The target was a DUF1036 domain-containing protein from Actinomycetes.

Target sequence: MELHFRNRYTSRVWVAIMFYSPDGCRDYGQWGTRGWWAIDPGGEAHVLNTSNRYAAFYAEAANGAVWTGPYGPMYVYQNAFDSCLNIGSTAARAVGTRLVDMNGYSRYYVNLTS

Starting minibinder sequence: NLKELEEEVRSLLSKKARELFDRVLAKVKSPTERAMIIEMLASMIEEAREKGKKPSKRVMKNVEEMLEFIEKQ

Structure prediction before any mutation:
């Protein structure tokens, strides 16, 4: 299953994901965290290939808009990162995420809109 | 079967995590959101489920932190 983000918003967006990572994050409950994909308005990014039905995301736009949800915390950093769920530090922010149910679709698109 | 999965997950959680899990599920009324919570937790404790034993302390701390976060939302 492929996870894609489309920026249907008016401003540049940065996306971070929470994803199934059984090998990379075995001792942390098998979920990883990764950011950032920068996506200009009208752009698209293929951010993940996974065998898991679920992923989650957080996104923020240059104009201050955010896409968030009740699941987390995901710890995010100012710079690009590749870590595991619940590994935090004083350099990170704790954010909430929105779950994505890919439900067996070979390609799943999240459309980031207002 | 989601109900069977829910009970399996509950049986492997610490006392603290089980209490949090039950409060979270009582608060979240959407069947889709409930299913996602149960299946995500089942994935987090997959090794414990496969081996028929308690999750590690680190995994259990992560489960507790996630459930606390969801409850506060």

All structures described here, and all gains, losses and neutral effects, were computed rather than measured.

When Arg58→Lys/Asn62→Gln was introduced into helix 4 of the binder, the predicted complex was about as tight as before. Both original residues had contacted target Tyr28, Asn62 through a hydrogen bond to its backbone. Lys58 found no lasting partner, Gln62 kept only the packing against target Asn86, and binder Glu65 also lost its contacts. The lost interactions apparently contributed little, and the starting design was retained.

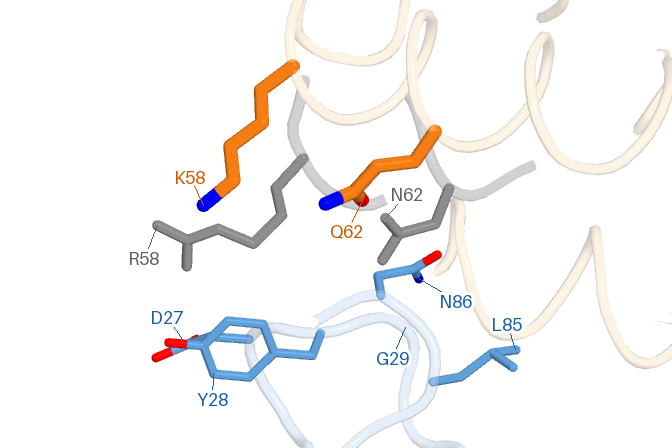
Arg58→Lys/Asn62→Gln near target Tyr28 and Asn86, with old side chains in gray, new ones in orange and target residues in blue. Throughout, dashed lines are the polar contacts of just the one model drawn; the description keeps to bonds found in a majority of the models.

Relative to the starting design, Glu46→Arg/Phe69→Gln greatly weakened the predicted association. Glu46 had only grazed the target, whereas Phe69 had rested against target residues Pro70 to Pro73 and Gly96. The variant could not be placed reliably. Exchanging a broad aromatic face for a polar amide was the likelier cause, although the mutations were not separated.

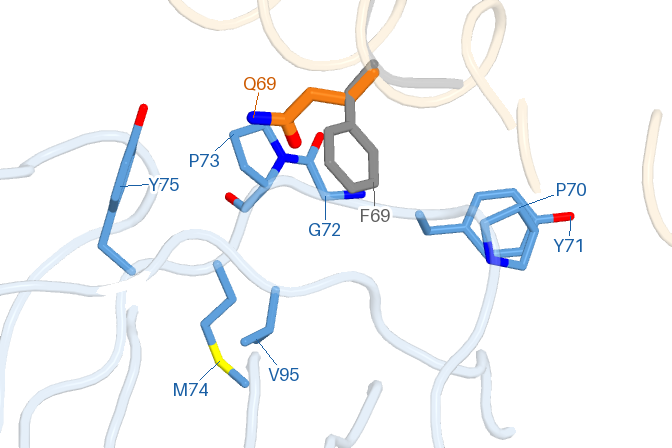
Phe69→Gln, overlaid on the earlier design's pose, beside target Pro70, Tyr71, Gly72 and Pro73.

For Glu33→Ile/Glu39→His, in helix 3, the direction of predicted binding was downward. Glu33 had brushed target Tyr71, and Glu39 had packed against target Tyr54. With no dependable model of the new complex, the contacts could not explain the decline.

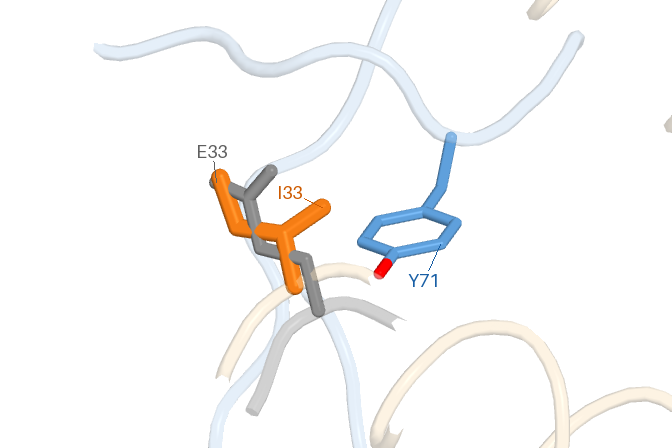
Glu33→Ile beside target Tyr71.

The Met66→His variant was compared with the starting design, and its predicted binding was judged better. In helix 4, methionine had made only glancing contact with target Gly72, Pro73 and Leu85. Histidine packed against Gly72 and Leu85 and formed hydrogen bonds to the Gly72 backbone and target Asn86. Its compact ring, able to donate and accept hydrogen bonds, seemed to suit this partly polar site. The mutation was carried forward.

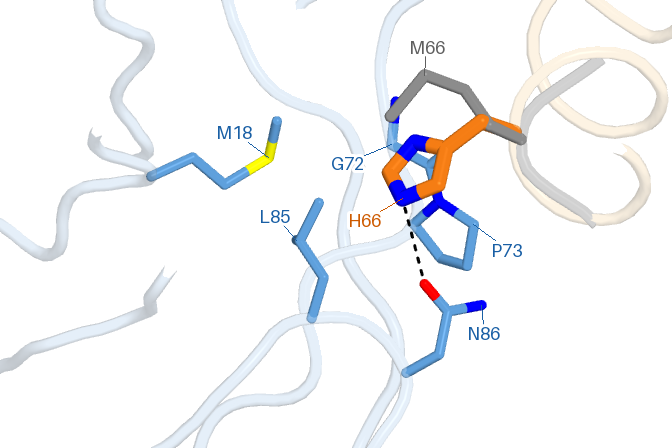
Met66→His among target Gly72, Pro73, Leu85 and Asn86.

When Ser43→Met was introduced into helix 3, the modelled complex was much weaker. Ser43 had lain against target Tyr20, its backbone hydrogen-bonded to target Gln30. Methionine reached target Tyr20, Trp31 and Asn52, but the bond disappeared. The larger side chain may have kept the helix from seating closely.

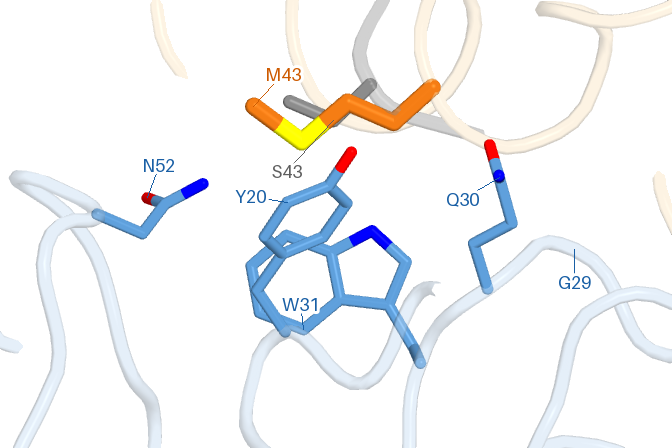
Ser43→Met near target Tyr20, Gln30, Trp31 and Asn52.

Relative to the best design so far, Met40→Ile/Glu46→Met in helix 3 greatly strengthened the predicted association. Ile40 preserved the packing against target Met18 and Trp31 and added target Tyr71. Position 46 exchanged a hydrogen bond to target Tyr20 for packing against target Gln30, while binder His66 gained contact with target Pro73. A better nonpolar fit was a plausible explanation, but neither mutation could be credited alone. Both were kept.

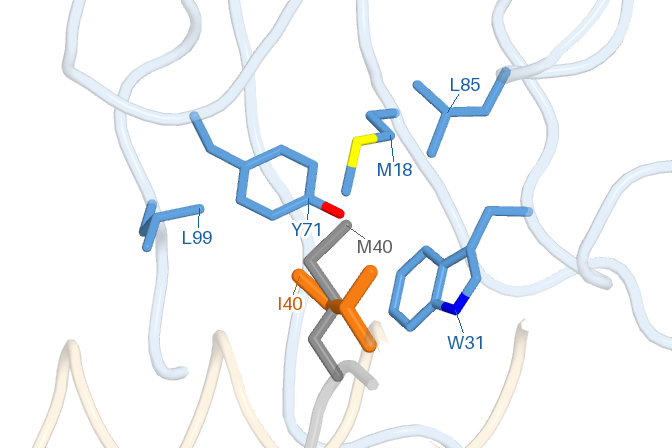
Met40→Ile among target Met18, Trp31 and Tyr71.

With His66→Ile/Phe69→Ile, predicted binding moved sharply downward. The two rings had together covered target Pro70 to Pro73, and no reliable arrangement emerged without them. Isoleucine offers neither a flat face nor side-chain hydrogen bonds, so either replacement could have been responsible.

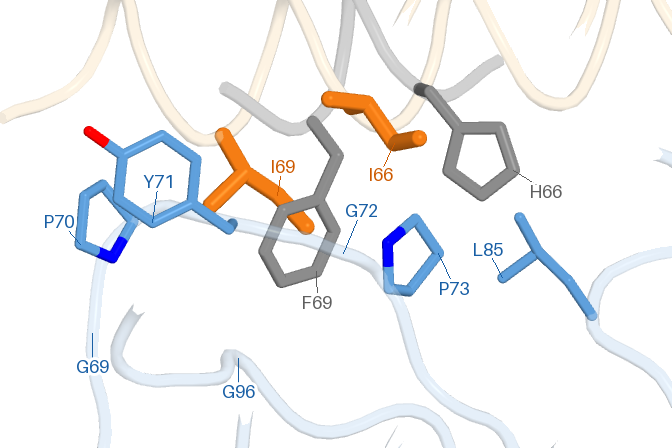
His66→Ile/Phe69→Ile along target Pro70 to Pro73.

The Glu39→Tyr/Arg58→Lys variant was judged about equivalent to the best design so far in predicted binding. Tyr39 retained contact with target Tyr54, reached target Trp31 and Asn52, and hydrogen-bonded to the latter. However, Lys58 lost arginine's hydrogen bond to the backbone of target Asp27, and binder Phe69 lost contact with target Pro70. These changes may have cancelled or simply mattered little, and neither mutation was kept.

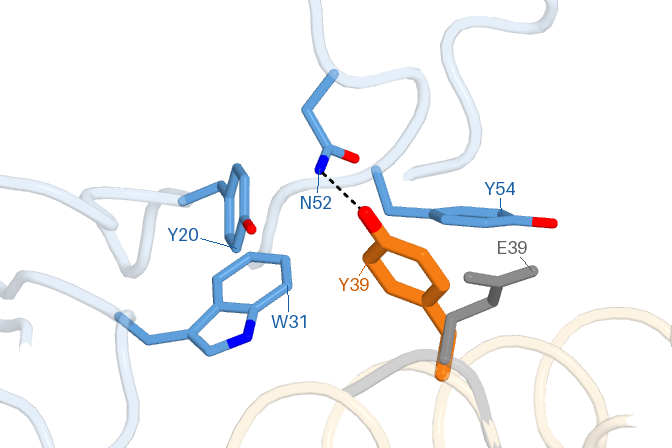
Glu39→Tyr near target Trp31, Asn52 and Tyr54.

When Ile40→Val was introduced, the predicted complex was weaker. Valine, one carbon smaller, touched the same target residues, Met18, Trp31 and Tyr71, but probably filled the space between them less completely. Contacts also shifted around binder Met36, while binder Met44 and Phe69 lost their packing against target Gly29 and Pro70, respectively.

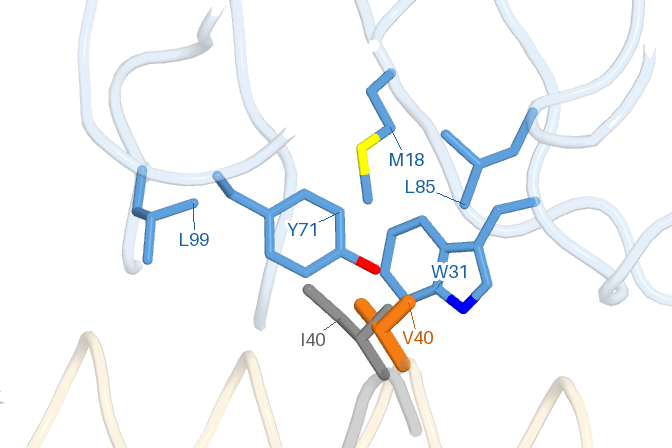
Ile40→Val among target Met18, Trp31 and Tyr71.

Relative to the best design so far, Ser43→Val/Asn62→Arg greatly weakened the computed association. Ser43 had bonded through its backbone to target Gln30, and Asn62 had rested against target Asn86. The variant's placement was uncertain. Crowding at position 43 would agree with the methionine result, although the long, charged Arg62 might also have contributed.

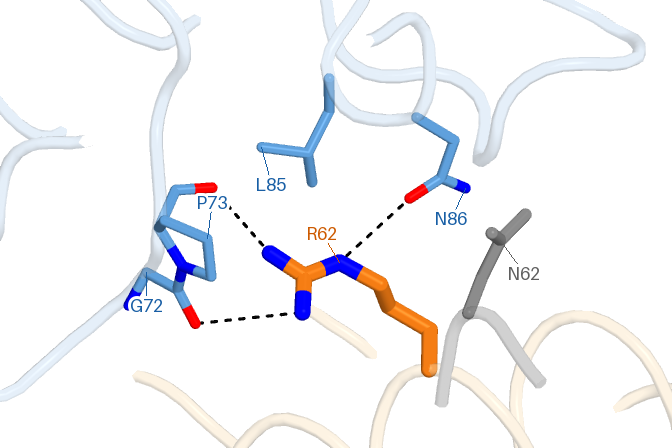
Asn62→Arg near target Leu85 and Asn86.

For Glu39→Leu/Ser43→Val, the predicted change in binding was steeply downward. Leu39 packed against target Tyr54, as glutamate had. Val43 met target Tyr20 and Trp31 but lacked the backbone hydrogen bond to target Gln30, and binder Thr32, Glu33 and Glu65 lost contacts. The recurring penalty suggested that position 43 had little tolerance for larger, nonpolar residues.

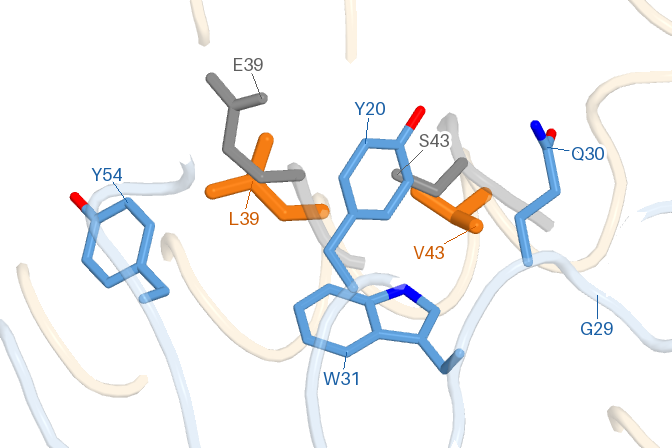
Glu39→Leu/Ser43→Val near target Tyr20, Gln30, Trp31 and Tyr54.

The Ile40→Phe/His66→Phe variant was assessed against the best design so far, and its predicted binding was far worse. Phe40 still touched target Met18 and Trp31 but exchanged target Tyr71 for Leu99. Phe66 contacted only Tyr71 and lost both histidine hydrogen bonds. An aromatic ring alone seemed unable to replace histidine, though excess bulk at position 40 was another possible cause.

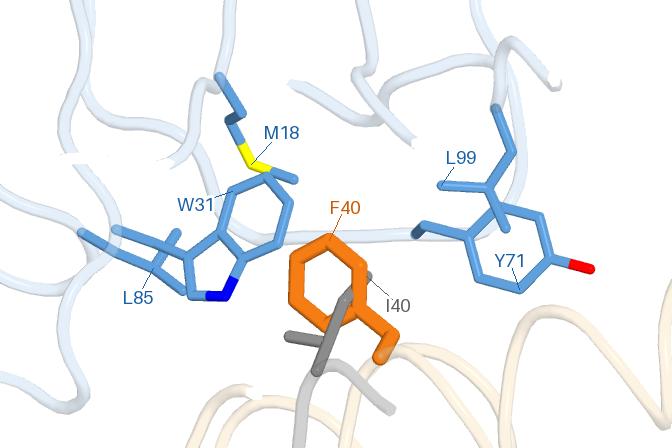
Ile40→Phe among target Met18, Trp31, Tyr71 and Leu99.

When Ile40→Met/Phe69→Trp was introduced, the modelled complex was much weaker. Trp69 hydrogen-bonded to the backbone of target Pro70 and extended to target Ala94 and Val95. Yet binder positions 40, 66 and 69 all lost their packing against target Tyr71, which binder Glu33 now engaged. The new contacts apparently could not offset the disruption around this tyrosine.

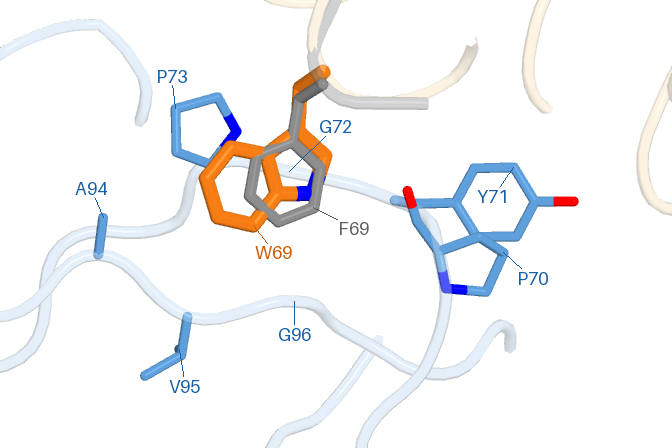
Phe69→Trp beside target Pro70 to Pro73 and Ala94 to Gly96.

Relative to the best design so far, His66→Trp/Phe69→Glu severely weakened the predicted association. No trustworthy complex was obtained. Tryptophan may have been too large for the histidine site by target Gly72 and Leu85, and glutamate brought a charge to a position that had packed against target Pro70, Tyr71 and Pro73.

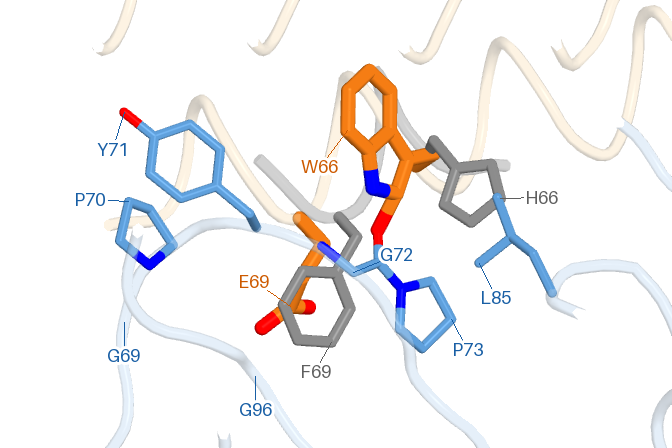
His66→Trp/Phe69→Glu near target Pro70 to Pro73 and Leu85.

With Glu33→Phe/Ile40→Glu, predicted binding fell sharply. Glu33 had touched target Leu99, while Ile40 had sat among target Met18, Trp31 and Tyr71. The new contacts could not be established, but burying a carboxylate in that hydrophobic cluster would probably be costly. The contribution of Phe33 remained unknown.

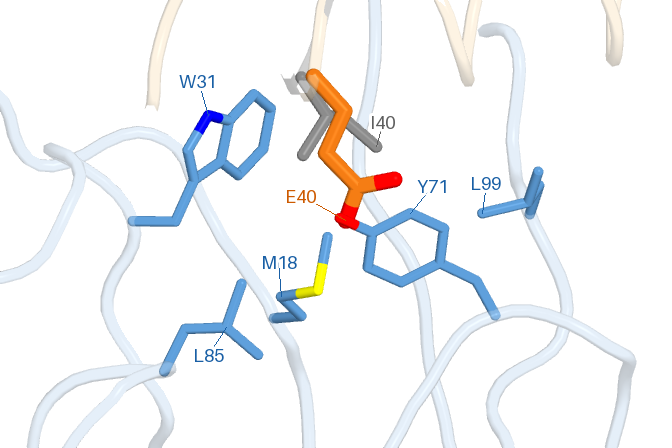
Ile40→Glu, overlaid on the earlier design's pose, among target Met18, Trp31 and Tyr71.

The single Glu33→Ile variant was judged roughly equal to the best design so far in predicted binding and was not kept. Isoleucine retained contact with target Leu99 and reached target Pro70, while binder Phe69 lost Pro70 and binder Glu65 disengaged. This neutrality pointed to Glu39→His as the liability in the earlier pairing, although the background sequence had since changed.

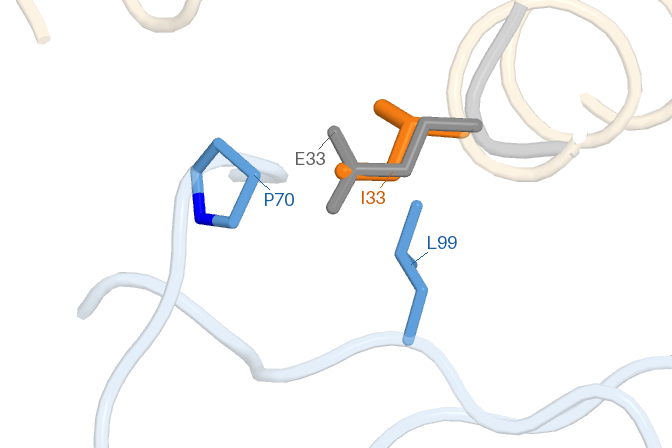
Glu33→Ile near target Pro70 and Leu99.

When Met36→Phe/Glu47→Asp was introduced into helix 3, the predicted complex was tighter. Met36 had contacted target Tyr54, Leu99 and Val100. Phenylalanine gave up Val100 but added target Met18, Trp31 and Tyr71, of which binder Ile40 now touched only Trp31. Binder Glu33 also gained a hydrogen bond to Tyr71. Position 47 had no persistent target contact before or after, so the ring's fit in this largely aromatic cluster was the likelier, though unproven, cause. Both mutations were carried forward.

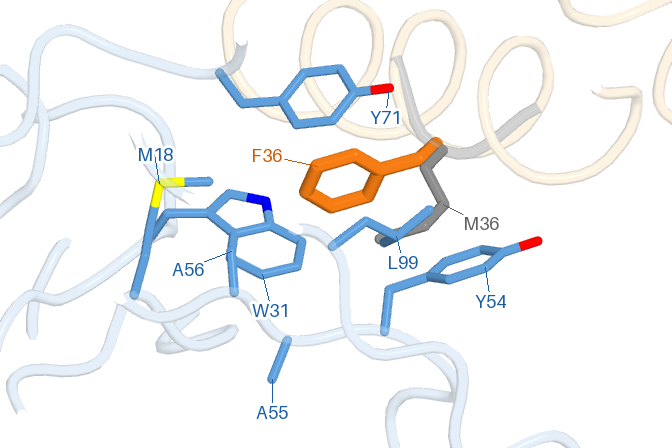
Met36→Phe among target Met18, Trp31, Tyr54, Tyr71 and Leu99.

Relative to this new best design, Phe36→Val/His66→Asn weakened the predicted association. Val36 reached only target Tyr54 and Leu99, although binder Ile40 recovered its earlier contacts. Asn66 hydrogen-bonded to target Tyr71 and Asn86 but lost target Gly72, Pro73 and Leu85. The smaller side chains probably left one or both sites underfilled.

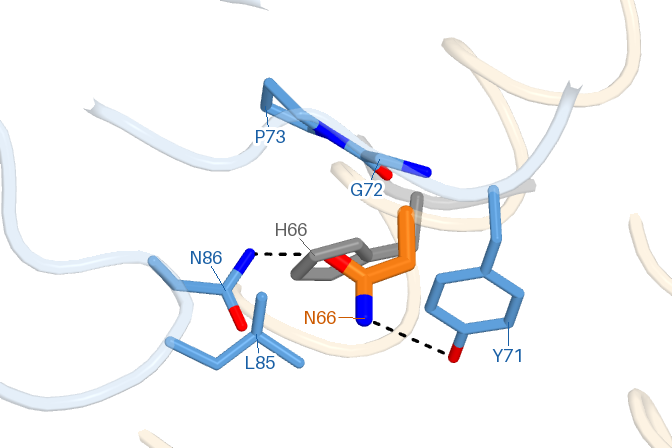
His66→Asn near target Tyr71, Gly72, Leu85 and Asn86.

For Asn62→Asp/His66→Arg, the direction of predicted binding was downward. Asp62 preserved the packing against target Asn86. Arg66 bonded to the backbone of target Gly72 and Pro73 and still touched target Leu85, but lacked histidine's bond to Asn86, and binder Phe69 lost contact with target Tyr71. A flexible arginine seemed to bridge the site less well, though the new charge at position 62 could also have mattered.

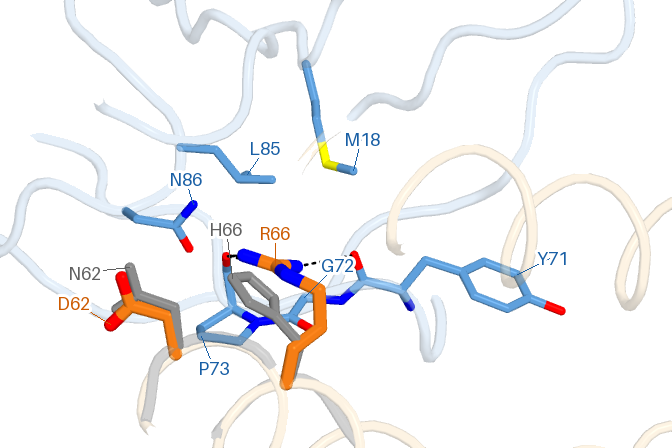
Asn62→Asp/His66→Arg near target Gly72, Pro73, Leu85 and Asn86.

The best design overall carried Met36→Phe/Met40→Ile/Glu46→Met/Glu47→Asp/Met66→His. It was predicted to bind far better than the starting design, and its interface was modelled with confidence.

Final sequence: NLKELEEEVRSLLSKKARELFDRVLAKVKSPTERAFIIEILASMIMDAREKGKKPSKRVMKNVEEHLEFIEKQ

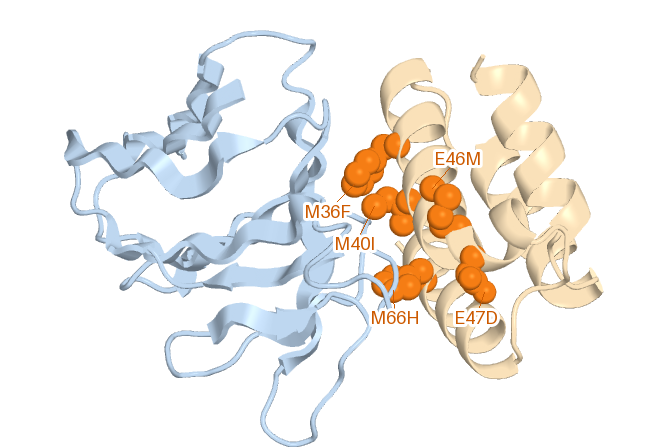
The final complex, with the target in pale blue, the binder in pale orange and the side chains that differ from the start as orange spheres.

Taken together, the predictions favored a binder that engaged this target through two helices. On helix 3, they favored an aromatic Phe36 and a branched, nonpolar Ile40 against the cluster of target Met18, Trp31, Tyr54, Tyr71 and Leu99. They also favored a small Ser43 with its backbone bonded to target Gln30, against which binder Met46 packed as well. On helix 4, they favored His66, a compact polar ring bridging the target's Gly72 backbone and Asn86, and Phe69 against the target's Pro70 to Pro73 loop.

The predictions disfavored larger nonpolar residues at binder position 43 and shortening Ile40 to valine. Designs with phenylalanine or glutamate at position 40, or any tested replacement of His66 or Phe69, also fared worse, although that evidence came from paired mutations. Binder positions 33 and 58 appeared more tolerant. Additional contacts did not raise predicted binding when they came at the expense of the central hydrogen bonds.